# Designing a minibinder against a bacterial N-acetyltransferase

Target, a bacterial N-acetyltransferase: MGELASAIRIIEADPADPAATFAASQYYAELAARFEEGFDPGIGGAVSDPSIVPPRGALLLAMIGDEAVGCGAVTFHDADTAEIKRVWTTPSVRGTGLGRRLIEELEALAAAAGATTVQLDTNRALTEAVAMYRRLGYHEVPAYNDNPYAHHWFAKSLSQSAYGRSDRGASAAWRSRDSR

Starting minibinder: SVEGMNAKELIRLMARALDAGNKELYRKALRRDIELDKDPEFRAEADELYRKFAKVGINSPEYKEFLRN

The predicted pose of the binder on its target:
């Protein structure tokens, strides 16, 4: 676990990269397998969703070597509120804290872009994700969208002291996108 | 000012403000971009640009050239 976790790198990803399309396909496959109604990517989101491309959003990948083992995205529908979506980890890295790391990096990106609130929705079938969001300080809110697959809507206030207005960690993913 | 910008100008401004860490300018441009989503012509132009960049990637020569303006 400790050795595995230390091998995982989180990077800002190109949605066009094969690792990104692989991660998206794994995310969709897991939703299709776990949701009782099934999952239609055309309804629940497409791989080429323009809202996860800078400057309106960002996509993160968690990598071991050249293999994507997780992902997550953030989008900006509102100047003050960011939305996290597409959070996924492969089963082989569960228990390493990777889900938490992805959420924290996405929150840092949101804070760096000036958002004061982060929102997300999830399906009740994803019980481990629901539990994780609660542990990370998210609270349940009334539905803010018409996503037919969502059963829980969560929000979290971004404290400036928690992320720092000029902190180096908050902008790491933004800076690294140019070096890749 | 952001009031008169077309889709290309506004999206470029947002991207440059983000790269520069200029949160105030980014938020101003983002707010205007969201407001203009209601305009079908603006939305269609913006969507075409975002779809192009999603396909070619943020490390592509096309995306980098767009930012250089």
């Amino acid at each position: 676990m400790g050795e595995l976790a230390s091998a995982i790198r989180i990077i800002e990803a190109d949605p066009a990269d094969p690792a990104a399309t692989f991660a998206a396909s794994q995310y969709y496959a897991e939703l299709a397998a776990r949701f009782e109604e099934g999952f239609d990517p055309g309804i629940g989101g497409a791989v080429s969703d323009p809202s996860i491309v800078p400057p309106r959003g960002a996509l993160l990948l968690a990598m071991i070597g050249d293999e994507a083992v997780g992902c997550g995205a953030v989008t900006f529908h509102d100047a003050d509120t960011a939305e996290i979506k597409r959070v996924w980890t492969t089963p082989s890295v569960r228990g390493t804290g990777l889900g938490r790391r992805l959420i924290e990096e996405l929150e840092a990106l949101a804070a760096a872009a000036g958002a004061t609130t982060v929102q997300l929705d999830t399906n009740r079938a994803l019980t481990e994700a629901v539990a994780m969001y609660r542990r990370l300080g998210y609270h349940e809110v009334p539905a803010y969208n018409d996503n037919p697959y969502a059963h829980h809507w969560f929000a979290k206030s971004l404290s400036q002291s928690a992320y720092g207005r000029s902190d180096r960690g908050a902008s790491a993913a933004w800076r690294s996108r140019d070096s890749r | 000012s952001v009031e008169g910008m077309n889709a290309k100008e506004l999206i470029r401004l947002m991207a440059r403000a983000l790269d520069a860490g200029n949160k105030e300018l980014y938020r101003k441009a983002l707010r205007r971009d969201i407001e203009l989503d209601k305009d079908p012509e603006f939305r269609a132009e913006a969507d075409e640009l975002y779809r192009k960049f999603a396909k070619v990637g943020i490390n592509s020569p096309e995306y980098k050239e767009f930012l250089r303006n």

All structures and binding outcomes here were computed, not measured.

## The loop and the two front helices

Relative to the starting design, I58→N/Y63→I made a poorer predicted binder. The binder's loop residue I58 had packed against target D14, P54 and R177, with a backbone hydrogen bond to D14, while Y63 in helix 4 only grazed the target. N58 lay against target R175 and S176 instead, and I63 made no lasting contact. The binder shifted, and its I11, A15 and L18 left target P55, suggesting that a hydrophobic anchor had come loose.

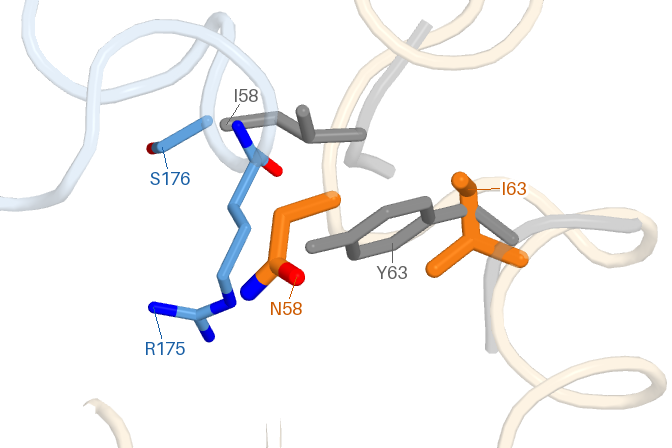
I58→N/Y63→I near target R175 and S176, with the old binder overlaid on the new pose, old side chains gray, new ones orange and target residues blue. Throughout, dashed lines are the polar contacts of just the one model drawn; only those that persist from model to model count as bonds in the text.

In the I11→V/R27→E/R31→L mutant, the binder's predicted hold was weaker. I11 in helix 1 had rested on target P55; in helix 2, R27 had lain against target G114 and R31 had formed a salt bridge with target D80. The mutant had no reliable pose. Removing positive charge near D80 was a plausible cause, though the substitutions were not separated.

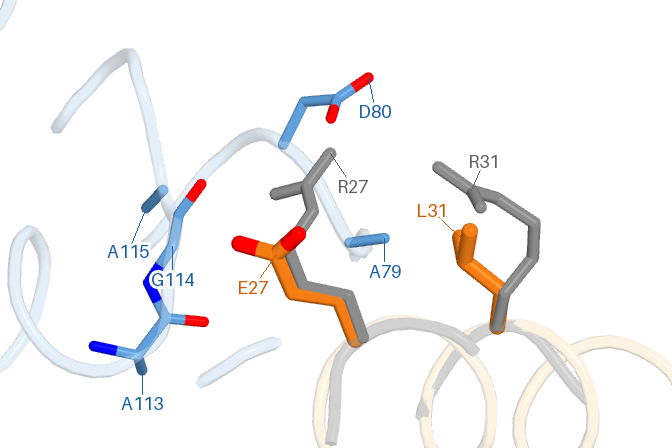
R27→E/R31→L overlaid on the earlier pose, near target D80 and G114.

With A15→F/R27→L, the binder was expected to bind less readily. F15 in helix 1 added target P54 to the alanine's contact with P55, and L27 moved from target G114 to A112 and A113. However, binder I11 and L18 lost P55, and Y26 lost A113. The new hydrophobic contacts seemed to displace existing ones.

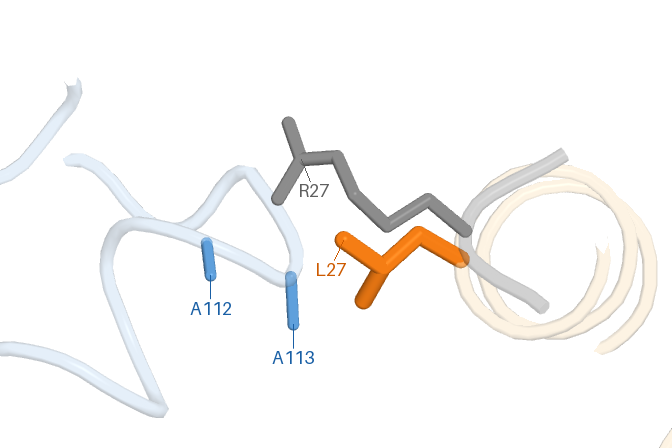
R27→L beside target A112 and A113, with the old binder overlaid on the new pose.

On making L18→S/V56→G/I58→P, predicted binding went down sharply. Binder L18 had packed on target P55 and W174, whereas V56 in helix 3 had only brushed target A16. No dependable pose emerged. Serine offers little hydrophobic surface, glycine tends to loosen helices, and proline lacks the backbone NH that I58 may have offered target D14, so any could have contributed.

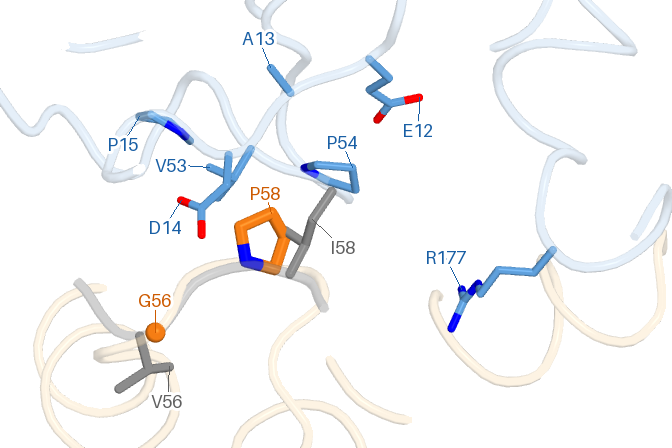
V56→G and I58→P near target D14, P54 and R177.

Modelling suggested that G57→E greatly hindered recognition of the target. This loop glycine had scarcely touched target D14 and A16, yet replacing it alone left no credible pose. Glutamate may have been repelled by D14, or the loop may have needed glycine's small size and backbone freedom. A residue with little contact could still matter.

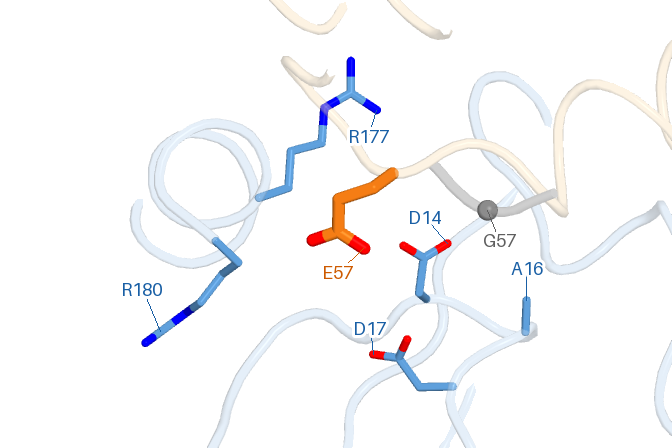
G57→E overlaid on the earlier pose, near target D14, A16 and D17.

L18→Y/Y63→L, compared with the current lead, still the starting design, was predicted to reduce affinity. The mutant could not be placed with confidence. Tyrosine may have fitted leucine's place against target P55 and W174 poorly, but the loss of the binder's Y63 ring near target P54 could also have been responsible.

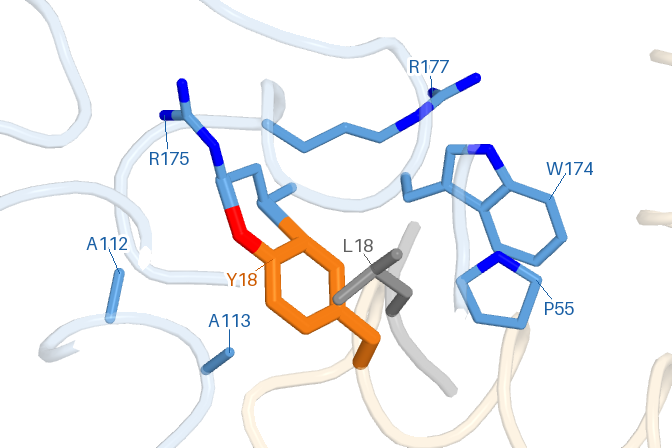
L18→Y near target P55, A113 and W174.

## Helices 2 and 3 along the target's loops

Relative to the current lead, Y26→K/L30→M made a better predicted binder. In helix 2, Y26 had packed on target P55 and A113 and hydrogen-bonded to the P55 backbone; K26 only skimmed that patch. M30 kept leucine's contact with target F76 and added A79. Binder L18 gained target A113, and K23 reached G114 and the A111 backbone, although D37 lost its salt bridge to target R56. The benefit may have come from this resettling more than from lysine itself. Both substitutions were carried forward.

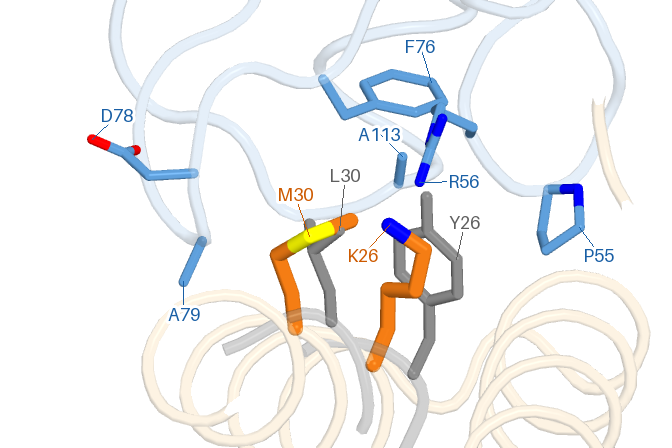
Y26→K/L30→M among target P55, F76, A79 and A113.

In the K55→L/Y63→L mutant, the predicted hold was much weaker. Binder K55 in helix 3 had been at the fringe, near target A16 and S48, but in the current lead Y63 hydrogen-bonded to the backbone of target P54. Leucine cannot make that bond, which may partly explain why no reliable pose was found.

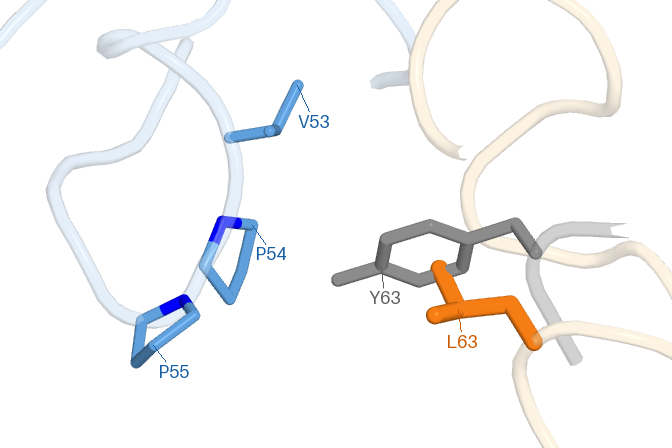
Y63→L beside target V53, P54 and P55.

Carrying M30→R/Y50→F/A54→L, the binder was expected to bind less readily. R30 stayed on target F76 and hydrogen-bonded to the D78 and A79 backbone. In helix 3, F50 kept tyrosine's packing on target V53, P55 and R56 and added P50, while L54 pressed on target P15, P50 and I52, where alanine had made only light contacts. Binder K23, though, lost target A111, A112 and G114. The added bulk perhaps pulled that end of helix 2 away.

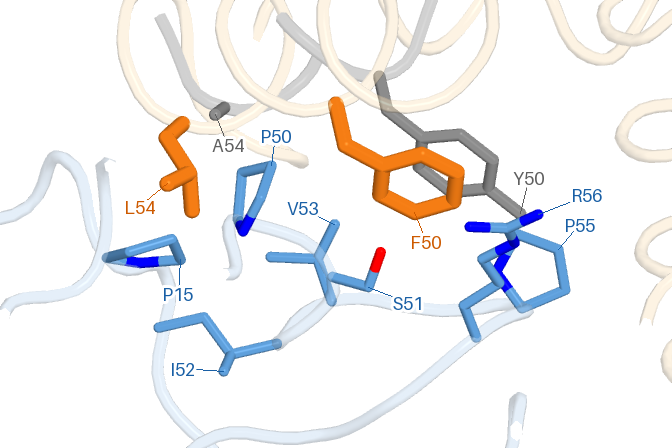
Y50→F/A54→L against target P15, P50, V53 and R56.

When K23→E/K26→D/G57→H was introduced, predicted binding fell steeply. K23 in helix 2 had hydrogen-bonded to the backbone of target A111 and packed on A112 and G114. The mutant had no trustworthy pose. Acidic side chains would probably suit neither the backbone carbonyls there nor the nonpolar patch facing binder position 26, and the loop had again lost its glycine.

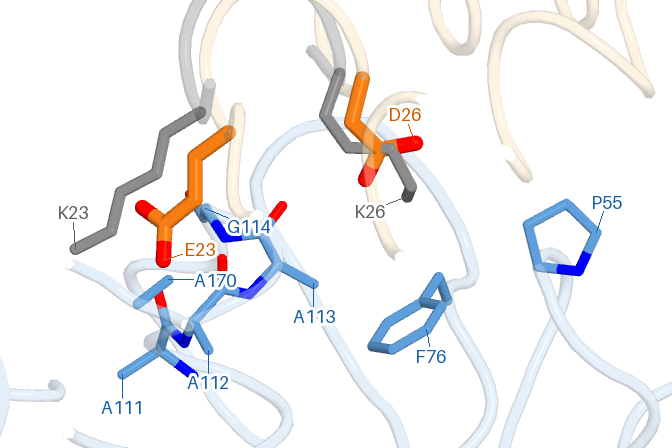
K23→E/K26→D overlaid on the earlier pose, near target F76 and A111 to G114.

The model suggested that K26→F enhanced recognition of the target. Where lysine had made glancing contact, phenylalanine packed on target F76 and A113. Binder R27 gained a hydrogen bond to the target's A79 backbone, while K23 lost its bond to A111. As a lone substitution, this was good evidence that the patch preferred a nonpolar ring to a charged chain. F26 joined the current lead.

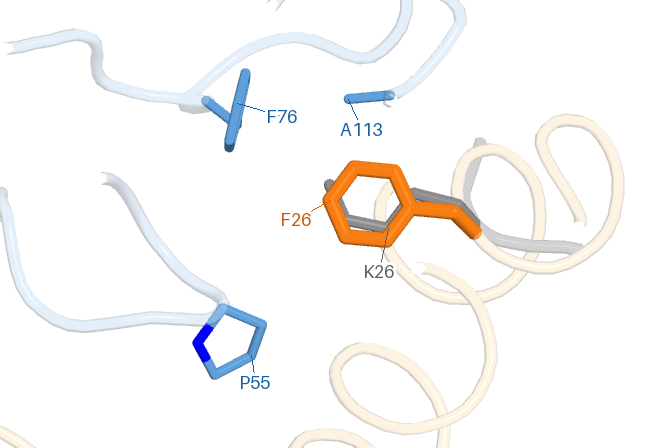
K26→F beside target P55, F76 and A113.

## Around target D14, P50 and W174

D47→L/I58→L, set against the current lead, was predicted to reduce affinity greatly. D47 in helix 3 had formed a salt bridge with target R56; L47 packed on target P50 instead, and binder D33 and D37 took up R56. L58 kept isoleucine's contacts and added target P15. Meanwhile binder L18 lost target A113, K23 lost G114 and F26 lost F76. The new salt bridges apparently could not make up for that packing.

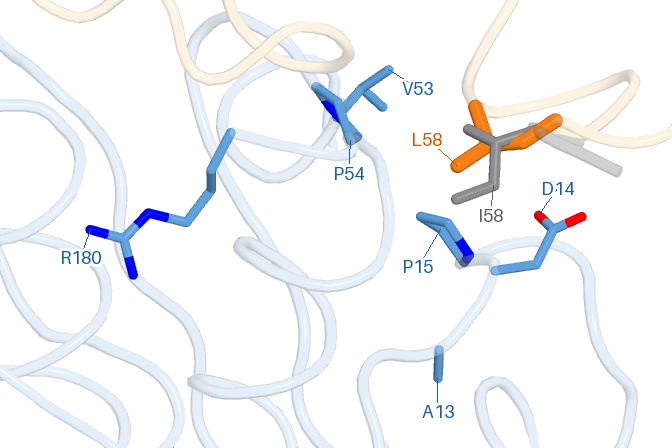
I58→L near target D14, P15 and P54.

Relative to the current lead, D19→Q gave a roughly equivalent predicted binder. The aspartate in helix 1 had only brushed target R175, and glutamine was similarly marginal beside W174 and S176. Some loop contacts with target D14 slipped while binder R27 gained packing on target A79. Position 19 appeared tolerant, and the substitution was not kept.

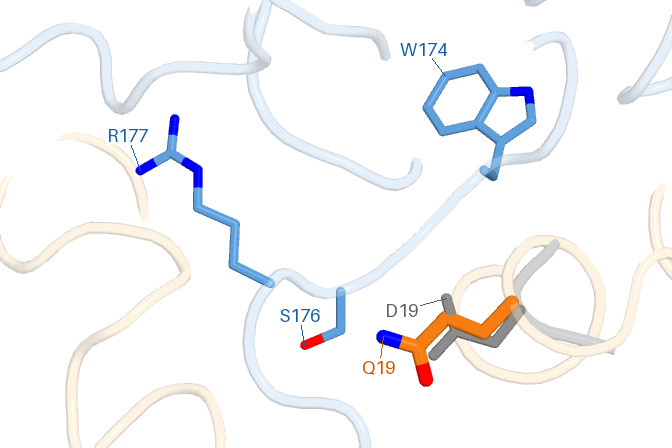
D19→Q near target W174, S176 and R177.

In the I11→T/R51→E mutant, the predicted hold was stronger. T11 packed on target P55 as isoleucine had, and E51 in helix 3, like arginine, hardly touched target P50. The differences lay elsewhere: binder D33 and D37 formed salt bridges with target R56, and M30 moved onto R56 from D78 and A79. A more negative binder surface may have suited R56, but the local contacts did not explain the gain. Both substitutions were retained.

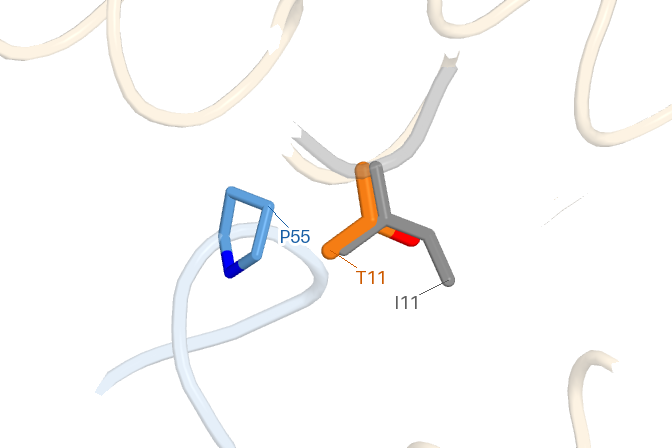
I11→T beside target P55.

## The surface around target F76 and R56

With F26→L/E51→Q in place, the binder was expected to bind less readily. L26 kept target A113 but no longer reached F76, Q51 made no steady contact, and binder M30 lost target R56. Leucine was probably too small to span the patch, although the loss of charge at binder position 51 may also have counted.

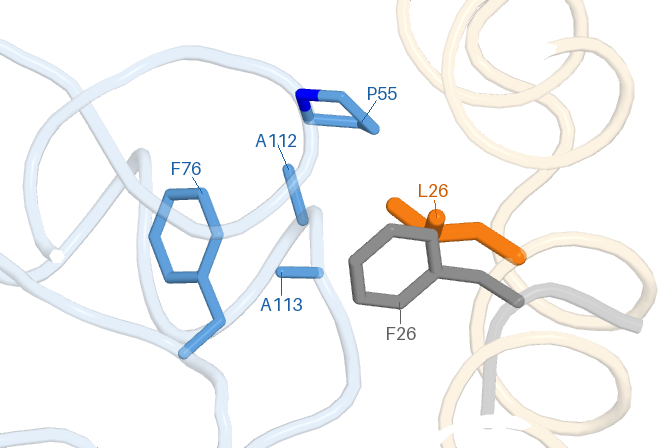
F26→L near target F76 and A113.

On making F26→I/E51→R, predicted binding dropped sharply. I26 lost target F76 and only grazed A113, and R51 had no lasting partner. The pose shifted, taking binder K23 off target A112 and M30 off R56. Branched isoleucine seemed a poor stand-in for the ring, but its effect could not be separated from the charge reversal.

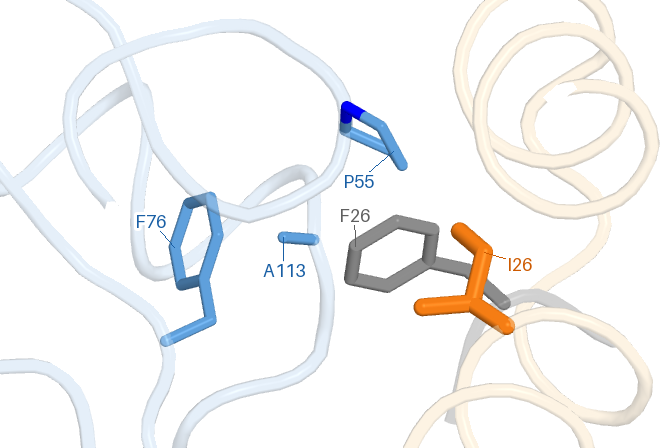
F26→I near target P55, F76 and A113.

Modelling indicated that D33→Q/Y63→W strongly hindered recognition of the target. D33 in helix 2 had made a salt bridge with target R56 and a hydrogen bond to H77; neutral Q33 barely reached R56. W63 packed on target P54 but lacked tyrosine's hydrogen bond to its backbone. Binder D37 also lost R56, though D47 gained it. Similar shapes apparently did not replace specific polar groups.

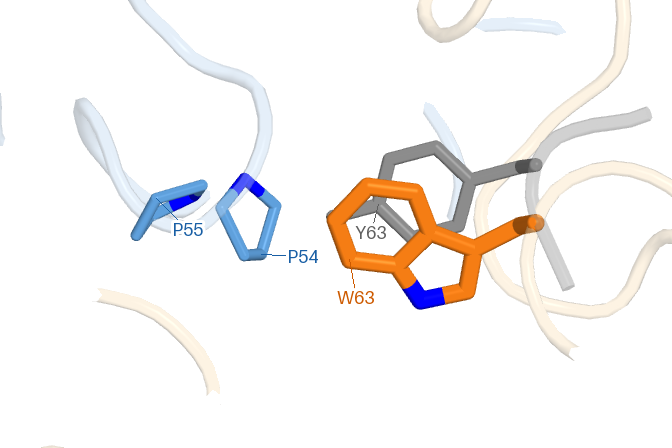
Y63→W beside target P54 and P55.

D19→E/A20→E/M30→L, compared with the current lead, was predicted to enhance affinity. In helix 1, E19 and E20 came within marginal reach of target R175, where their predecessors had no steady contact. L30 packed on target F76 and A79, whereas methionine had touched R56, F76 and H77. Attraction to the target's nearby arginines may have helped, but no substitution could be credited alone, and position 30 had now changed in both directions within improved mutants. All three substitutions were kept.

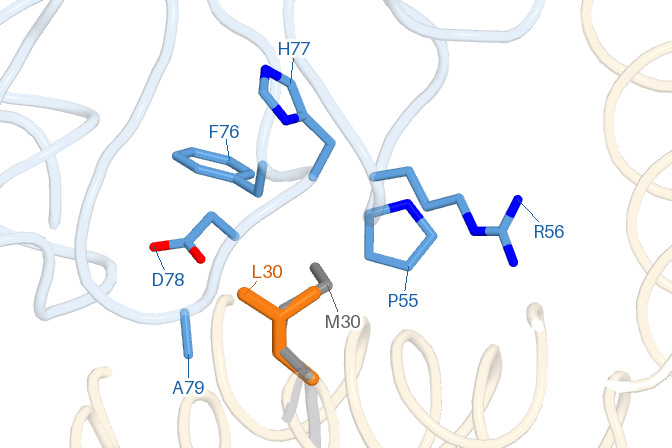
M30→L among target R56, F76, H77 and A79.

## What the target wants from a binder

That last mutant was the best design overall, with a confidently modelled interface and far better predicted binding than the start. Its net substitutions were I11→T/D19→E/A20→E/Y26→F/R51→E.

Final design: SVEGMNAKELTRLMARALEEGNKELFRKALRRDIELDKDPEFRAEADELYEKFAKVGINSPEYKEFLRN

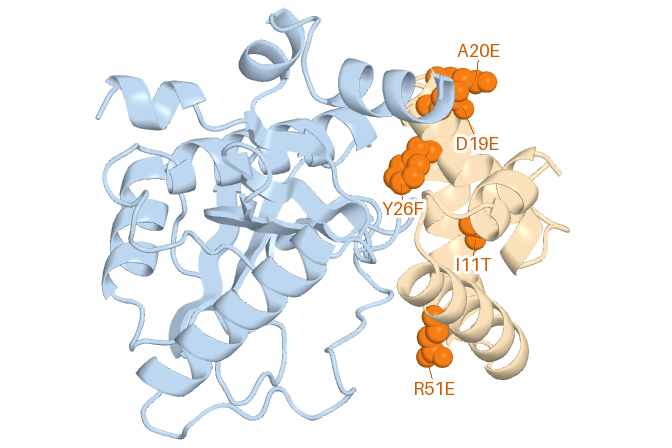
The whole final complex, with the target pale blue, the binder pale orange and side chains that differ from the start as orange spheres.

The predictions favored a largely nonpolar center. Binder T11, M14, A15, L18 and Y50 gathered around target P55, with L18 also reaching A113 and W174. Phenylalanine at binder position 26 spanned target F76 and A113, and either leucine or methionine served at position 30 beside F76.

Around that center, they favored complementary charges: binder D33 and D37 for target R56, R27 and R31 for target D80, and K23 lying along target A112 and G114. Glutamates at binder positions 19, 20 and 51 accompanied gains, though never in isolation. They also favored leaving the binder's G57, I58 and N59 loop intact beside target D14, and keeping Y63 for its hydrogen bond to the target's P54 backbone.

The predictions argued most directly against replacing G57. From combined substitutions, they also cautioned against changing L18, I58 or Y63, putting aliphatic or acidic side chains at position 26, removing the charges facing target R56 and D80, and adding bulk at binder positions 15 or 54, where new contacts came with the loss of existing ones.